The target was a tyrosine-specific protein phosphatase domain-containing protein from Micrococcales, and the sequence used may be only one domain of it. Enzymes of this family remove phosphate groups from tyrosine residues. The binder was a 70-residue minibinder.

Target sequence: MTDTALYAPSWVDKSLLPTELVTMIAPGLYQGGTADDAWLGAATTRRDRDDTSDFDAVVTLFAWALPCSWGVEELRYGFPDAHPDLADMTRVVAAARWAHERWSAGDRVLIRCQAGLNRSGLVTVLVLMLSGRTAHDAIRLVREHRSAYALFNPDFVDWLVDRAPAALASDVVPG

Starting binder sequence: MKEVIERLLNQAAKSSEYEKFKDFEPDQVISFFDDDGKMITVLVGKTKDDEIYALIYDADNKFINAFPAE

Predicted structure:
């Protein structure tokens, strides 16, 4: 019963926030934020790129993120951390499939947004569901590794539980 | 990932500019969605003559176009 609640706590406790920019969720699969100082509070020096050299493929869900390191394969689709109706969920699913395909091939895959909590959690859960996990188990896994506060956006949680299974199945080969 | 890059390079090599991109050295691969929600992939790199190019691919990873990048 420890994680019986499908939703993250409604209050912000600093101990619930991630302590690292990037966290491994499963072998070769990572979730993270971007190295801007808006969320992490770090004094940033000006630079042309984020250091993503530890990864083979990156999904970037925050439009203002700096480009990845040279040699990294990157898919970019920025959307608001808000209700799913404000995003193209077909593109969100396509981003998850892009990531899952590369992770399944042995790539080290990073899924990042601004804070590394909601948008990156949404896509990471979709990748885990593409590997056979239920929405509930995938959400639990993300929160266990990244932060108990990950996926605190309840509209994303609702969409993952109620809509994602059908959205993922509709692209499965019939044969 | 290596296999995908090889496919992208092979597609560019089939274009009428085959000789220019034959030994293309990729440096960055960026994908995004066009206005219709179809994926576009850009392969940035150098030709054998050290010219920086952006090679553009459609959602089926078929080569569309190339143009110089600064």
């Amino acid at each position: 019963m420890t994680d019986t609640a499908l939703y993250a706590p409604s209050w912000v406790d600093k101990s619930l926030l991630p302590t690292e920019l990037v966290t491994m969720i499963a072998p070769g699969l990572y979730q993270g934020g971007t190295a801007d100082d808006a969320w992490l509070g770090a004094a940033t020096t000006r630079r042309d790129r984020d250091d993503t050299s530890d990864f083979d493929a990156v999904v970037t869900l925050f439009a203002w993120a700096l480009p990845c390191s040279w040699g990294v394969e990157e898919l970019r689709y920025g959307f608001p951390d808000a209700h799913p109706d404000l995003a193209d969920m077909t593109r969100v699913v396509a981003a998850a499939r892009w990531a899952h395909e590369r992770w399944s091939a042995g790539d080290r895959v990073l899924i990042r947004c601004q804070a590394g909590l909601n948008r990156s959690g949404l896509v990471t859960v979709l990748v885990l569901m593409l590997s056979g996990r239920t929405a509930h188990d995938a959400i639990r896994l993300v929160r266990e590794h990244r932060s108990a506060y990950a996926l605190f956006n309840p509209d994303f949680v609702d969409w993952l539980v109620d809509r994602a299974p059908a959205a993922l199945a509709s692209d499965v080969v019939p044969g | 990932m290596k296999e995908v890059i090889e496919r992208l390079l092979n597609q560019a090599a089939k274009s009428s500019e085959y000789e220019k991109f034959k030994d293309f050295e990729p440096d960055q691969v960026i994908s995004f969605f066009d206005d219709d929600g179809k994926m576009i992939t850009v392969l940035v790199g150098k030709t054998k003559d050290d010219e920086i190019y952006a090679l553009i691919y459609d959602a089926d990873n078929k080569f569309i176009n190339a143009f110089p990048a600064e």

The starting design docked mainly through its first strand, residues 27 to 34. The backbones of V29 and S31 hydrogen-bonded to the target strand at E74 and R76, extending that strand edge to edge. Between and beside these bonds, side chains reached the target: D27 lay against W70, V29 against E73, I30 against R76 and S31 against L75. F33 was the most buried, sitting among the target's L75, Y77, R91 and A94. The backbone of D34 bonded to R91, and M39, on the second strand, covered L75 and W98. The first helix made no steady contact.

Each step applied its mutations to the running best, meaning the design with the strongest predicted binding so far. All structures and effects described here came from prediction models, and no experiment has confirmed them.

**Step 1: E3R and D27L**

E3, on the binder's first helix, had no steady target contact. D27, at the start of strand 1, lay against the target's W70. With E3R and D27L introduced, the predicted affinity of the binder for the target rose, and the pair was carried forward. L27 still covered W70 and added a backbone hydrogen bond with G71, while the unchanged Q28 gained a hydrogen bond to R49. R3 touched nothing steadily. A likely reason is that a greasy leucine suits the tryptophan's aromatic face better than a charged aspartate does, though the two mutations were not separated.

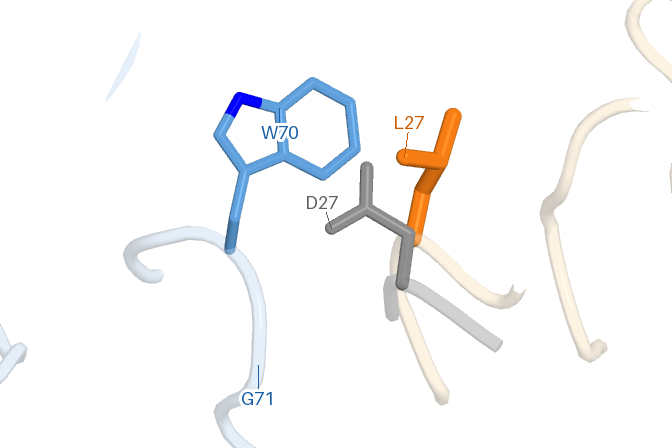
The close-up shows D27L beside the target's W70 and G71, with the old side chain in gray, the new one in orange and target residues in blue. In every panel, a dashed line is a polar contact in that particular model; the text goes by what most predictions agree on, which may be fewer bonds.

**Step 2: F32L and M39I**

F32, on strand 1, only grazed the target's L75 and R76. M39, on strand 2, rested on L75 and W98. Binding by the F32L and M39I variant was predicted to trail that of the running best, which stayed as it was. Both new side chains kept the contacts of the old ones. The losses appeared nearby: L27 gave up W70 and its bond with G71, and Q28 gave up R49. The weaker prediction may therefore reflect a disturbed strand end around L27 more than any direct loss at 32 or 39.

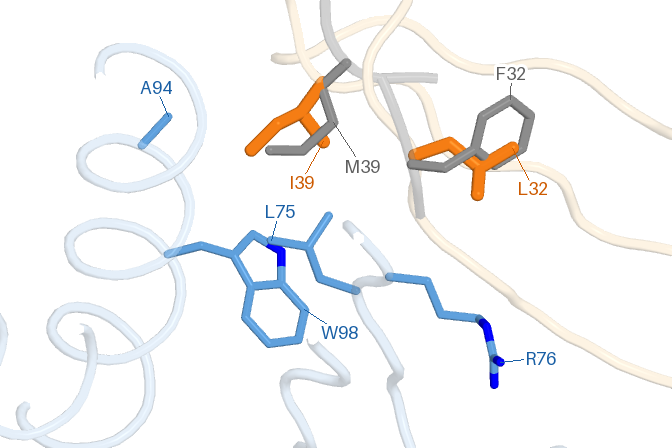
The close-up shows M39I and F32L near the target's L75, R76, A94 and W98.

**Step 3: I30K, S31V and F33L**

These three neighbors lay in the heart of strand 1. I30 rested on the target's R76, S31 held backbone bonds with E74 and R76 and touched L75, and F33 filled the space between L75, Y77, R91 and A94. Predicted outcome of I30K, S31V and F33L: strongly destabilizes the complex with the target. The running best was kept. The model settled on no reliable placement, so the new contacts could not be read. One plausible contributor is the lost aromatic ring at 33, since leucine is smaller than phenylalanine.

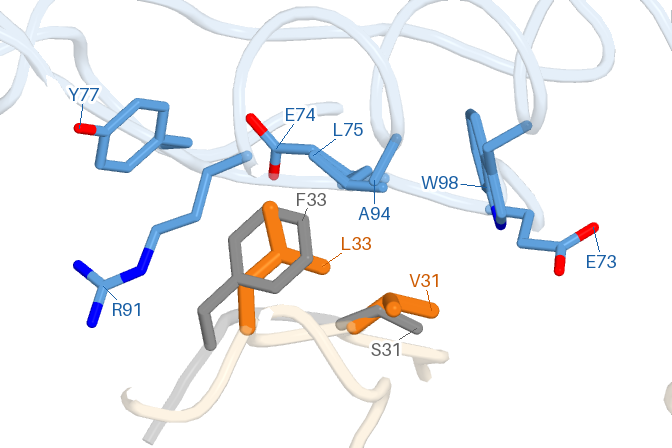
The close-up shows S31V and F33L near the target's E73, E74, L75, Y77, R91, A94 and W98.

**Step 4: R3Q and F33R**

R3 still had no steady contact on the helix, while F33 held its place among the target's L75, Y77, R91 and A94. Swapped into the running best, the R3Q and F33R changes were predicted to impair binding to the target severely, and they were dropped. Again no dependable pose emerged. F33R probably weighed heavily, because it put a positive charge where the ring had been, close to the target's own R91.

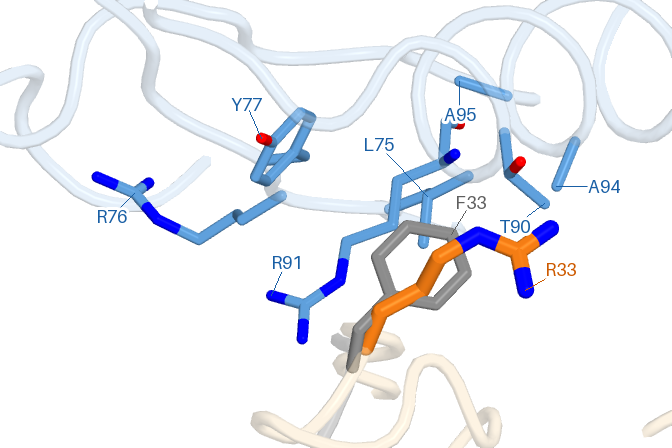
The close-up shows F33R laid onto the earlier design's pose, near the target's L75, R76, Y77, T90, R91, A94 and A95.

**Step 5: L27M and I30V**

L27 covered the target's W70 and shared a backbone bond with G71; I30 rested on R76. Next to the running best, the L27M and I30V variant was predicted to bind the target about equally well, and the running best was left in place. M27 still covered W70 but without the bond to G71, and V30 still met R76. All the side chains involved are uncharged and hydrophobic, which may be why the exchange cost so little.

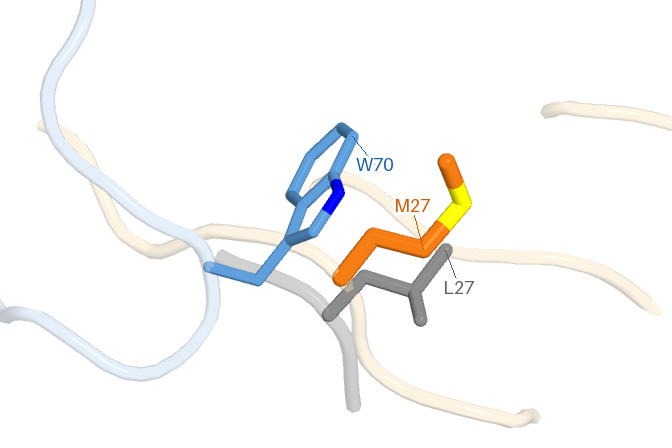
The close-up shows L27M beside the target's W70.

**Step 6: L27K, Q28F and D35A**

L27 kept its hold on the target's W70 and G71. Its neighbor Q28 touched W70 and hydrogen-bonded to R49, and D35, in the loop after strand 1, bonded to R91 through its backbone. Our model estimated that L27K, Q28F and D35A together diminished binding, so the running best did not change. K27 retained both contacts of the leucine. F28 kept W70 but lost R49, and A35 merely brushed R91. The missing backbone bond at 35 may have contributed, but the three changes cannot be told apart.

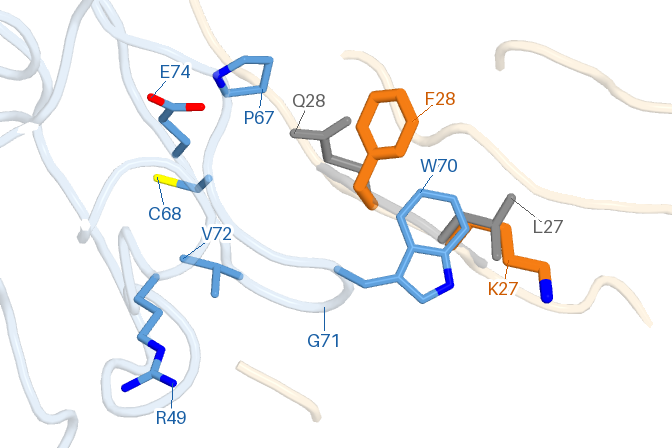
The close-up shows Q28F and L27K near the target's R49, P67, C68, W70, G71, V72 and E74.

**Step 7: F33M and D34E**

F33 sat among the target's L75, Y77, R91 and A94, and the backbone of D34 next to it bonded to R91. With F33M and D34E introduced, the predicted affinity of the binder for the target fell sharply, and neither was kept. The model gave no trustworthy placement. D34E preserved the negative charge, whereas F33M swapped a flat ring for a flexible chain, so the lost ring is the likelier problem, though this variant alone cannot prove it.

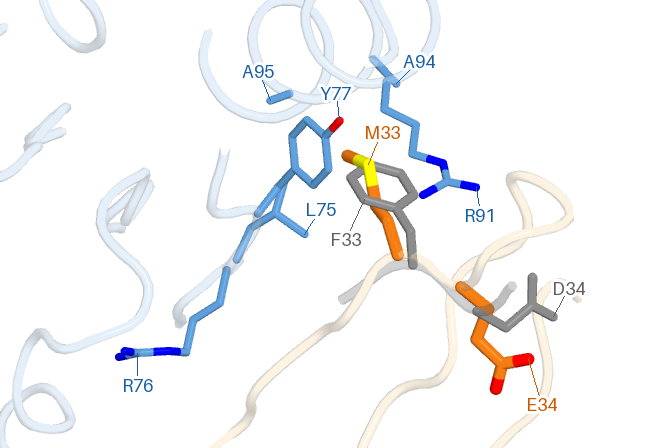
The close-up shows F33M and D34E near the target's L75, R76, Y77, R91, A94 and A95.

**Step 8: V4I, A12L and N61L**

V4, on helix 1, scarcely reached the target's E73. A12, farther along that helix, and N61, in a distant loop, had no steady target contact. Binding by the V4I, A12L and N61L variant was predicted to surpass that of the running best, and all three mutations were carried forward. I4 now rested on E73, and the unchanged R3 formed a salt bridge with D107. L12 and L61 still touched nothing on the target. The slightly longer isoleucine may have helped the helix end engage, but the step does not isolate it.

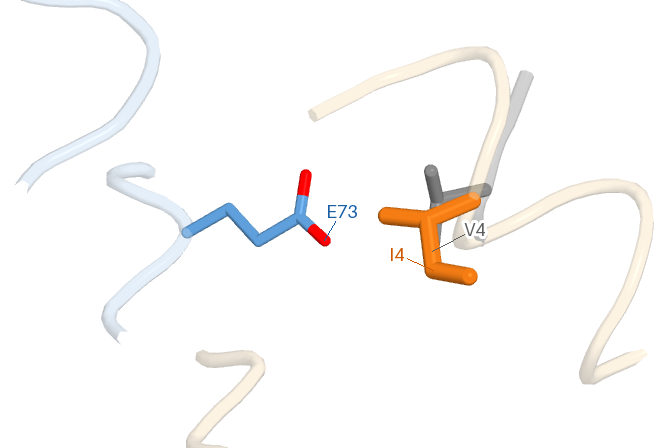
The close-up shows V4I beside the target's E73.

**Step 9: R3E and V29K**

R3 held its salt bridge with the target's D107. V29, in strand 1, lay against E73 and paired with E74 through its backbone. Predicted outcome of R3E and V29K: strongly destabilizes the complex with the target. The running best stood. K29 kept the old contacts and gained a salt bridge with E73, but its charge also came near the target's R102. E3 lost D107, and the contacts of M1 and I4 disappeared with it. Placing an acid near an acid at position 3 is a reasonable suspect, with the K29 repulsion another part of the same charge mismatch.

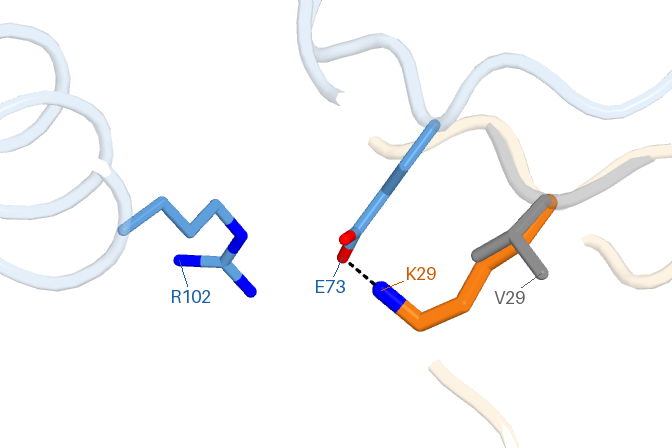
The close-up shows V29K near the target's E73 and R102.

**Step 10: V29A and I30Y**

V29 covered the target's E73 and paired with E74; I30 now only skimmed E74 and R76. Swapped into the running best, the V29A and I30Y changes were predicted to impair binding to the target severely, and they were set aside. No reliable pose was available to show why. Alanine offers less surface than valine to lay against E73, which may have mattered, but the bulky tyrosine cannot be excluded.

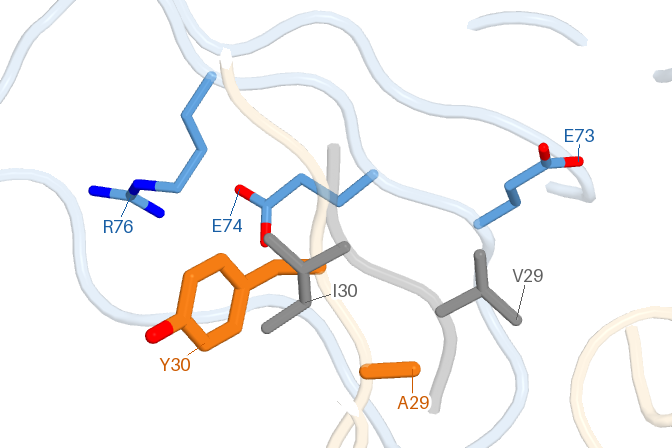
The close-up shows V29A and I30Y near the target's E73, E74 and R76.

**Step 11: R3L and M39K**

R3 was bridged to the target's D107, and M39 covered L75 and W98. Next to the running best, the R3L and M39K variant was predicted to bind the target far worse, and the running best was retained. L3 had no steady contact, I4 let go of E73, and K39 lost L75 and W98 while bringing its charge near R102. The likely reason is electrostatic: one favorable charge pair was lost and an unfavorable one appeared.

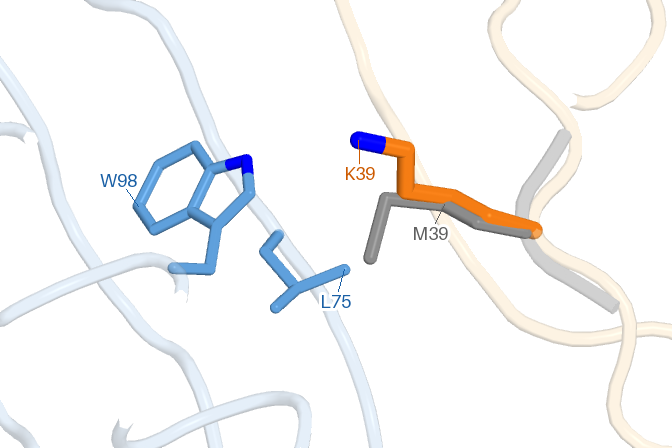
The close-up shows M39K near the target's L75 and W98.

**Step 12: F24L and Q28S**

F24, in the loop before strand 1, had no steady target contact. Q28 touched the target's W70 and hydrogen-bonded to R49. Our model estimated that F24L and Q28S together boosted binding, and both were carried forward. S28 still touched W70 but no longer bonded to R49, and L24 remained clear of the target. The contacts do not explain the gain; they suggest only that the R49 bond was dispensable.

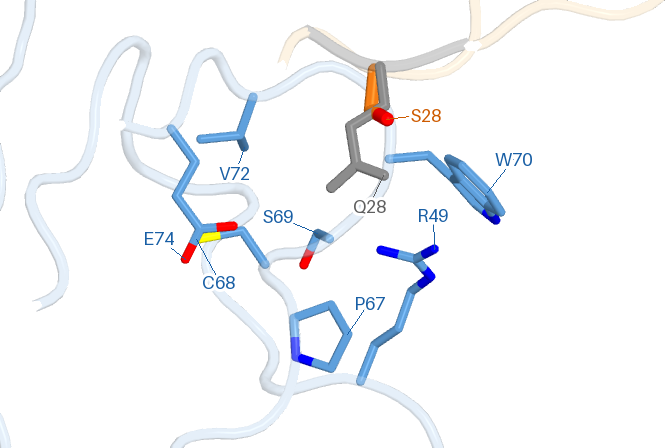
The close-up shows Q28S near the target's R49, P67, C68, S69, W70, V72 and E74.

**Step 13: I5V, N10K and D36S**

I5 and N10, both on helix 1, had no steady target contact, and D36, in the loop after strand 1, just grazed the target's R91. With I5V, N10K and D36S introduced, the predicted affinity of the binder for the target rose, and the three were carried forward. V5 and K10 still made no steady contact, S36 grazed R91 as before, and M1 lost its touch on V72. Nothing in these contacts accounts for the improvement.

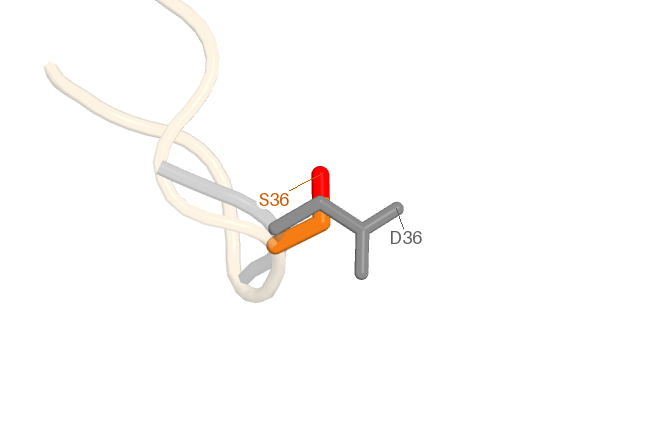
The close-up shows D36S, with no target residue close enough to be drawn.

**Step 14: I4F and I30L**

I4 rested on the target's E73, and I30 skimmed E74 and R76. Binding by the I4F and I30L variant was predicted to trail that of the running best, which was kept. Yet F4 still met E73, L30 lay more firmly on E74 and R76, and M1 gained E73. The contacts alone would not have foretold this result, so its cause remains open.

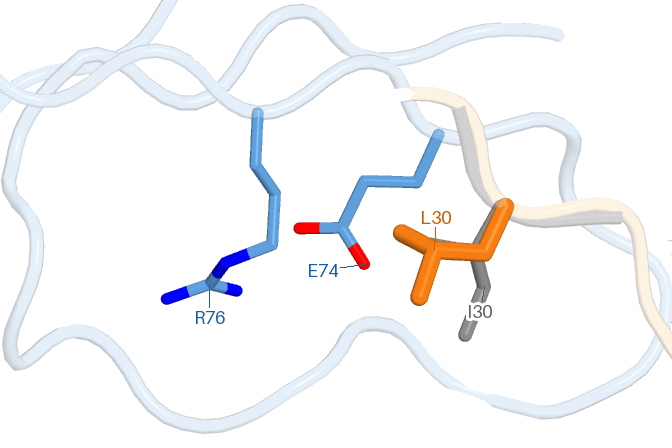
The close-up shows I30L near the target's E74 and R76.

**Step 15: I4K, L27E and F32H**

I4 rested on the target's E73, L27 covered W70 and paired with G71, and F32 grazed L75 and R76. Predicted outcome of I4K, L27E and F32H: strongly destabilizes the complex with the target. The running best was unchanged. K4 formed a salt bridge with E73 but sat near the like-charged R102. E27 barely met W70 and lost G71, while H32 grazed the same residues as before. M1 and I30 gained contacts with V72 and R76. The charged glutamate's poor fit against W70 is a likely factor among the three.

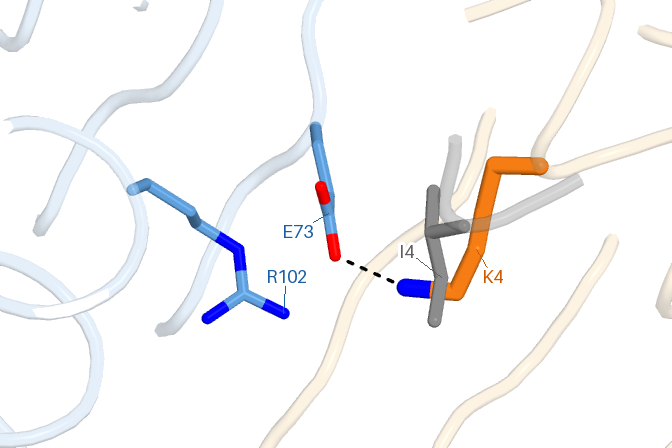
The close-up shows I4K near the target's E73 and R102.

**The final design**

The overall best was the design reached at step 13, predicted to bind far better than the start.

Final binder sequence: MKRIVERLLKQLAKSSEYEKFKDLEPLSVISFFDDSGKMITVLVGKTKDDEIYALIYDADLKFINAFPAE

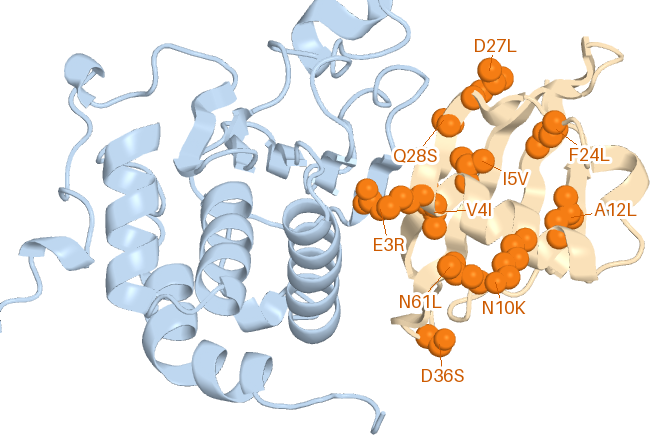
The whole final complex is shown with the target in pale blue, the binder in pale orange and the side chains that differ from the start as orange spheres.

**What this target wants from a binder**

The predictions favored a strand that pairs with the target's E74 and R76 through the backbones of V29 and S31. The clearest side-chain lesson was at 33: leucine, arginine and methionine each appeared in a far weaker variant, so the pocket formed by L75, Y77, R91 and A94 seems to want phenylalanine's ring. At 27, an uncharged hydrophobic side chain suited W70; leucine and methionine looked interchangeable, while acids looked poor. Serine sufficed at 28. Valine at 29 and methionine at 39 were best left alone, though their replacements were always tested alongside other changes.

On the helix, the predictions favored arginine at 3, facing D107, and isoleucine at 4, against E73. The backbones of D34 and D35 were worth preserving for their bonds to R91. Above all, lysines that came near R102, from positions 4, 29 or 39, appeared only in far weaker variants, even where they also gained a salt bridge with E73. Several gains also included mutations away from the interface, whose separate effects remain unknown.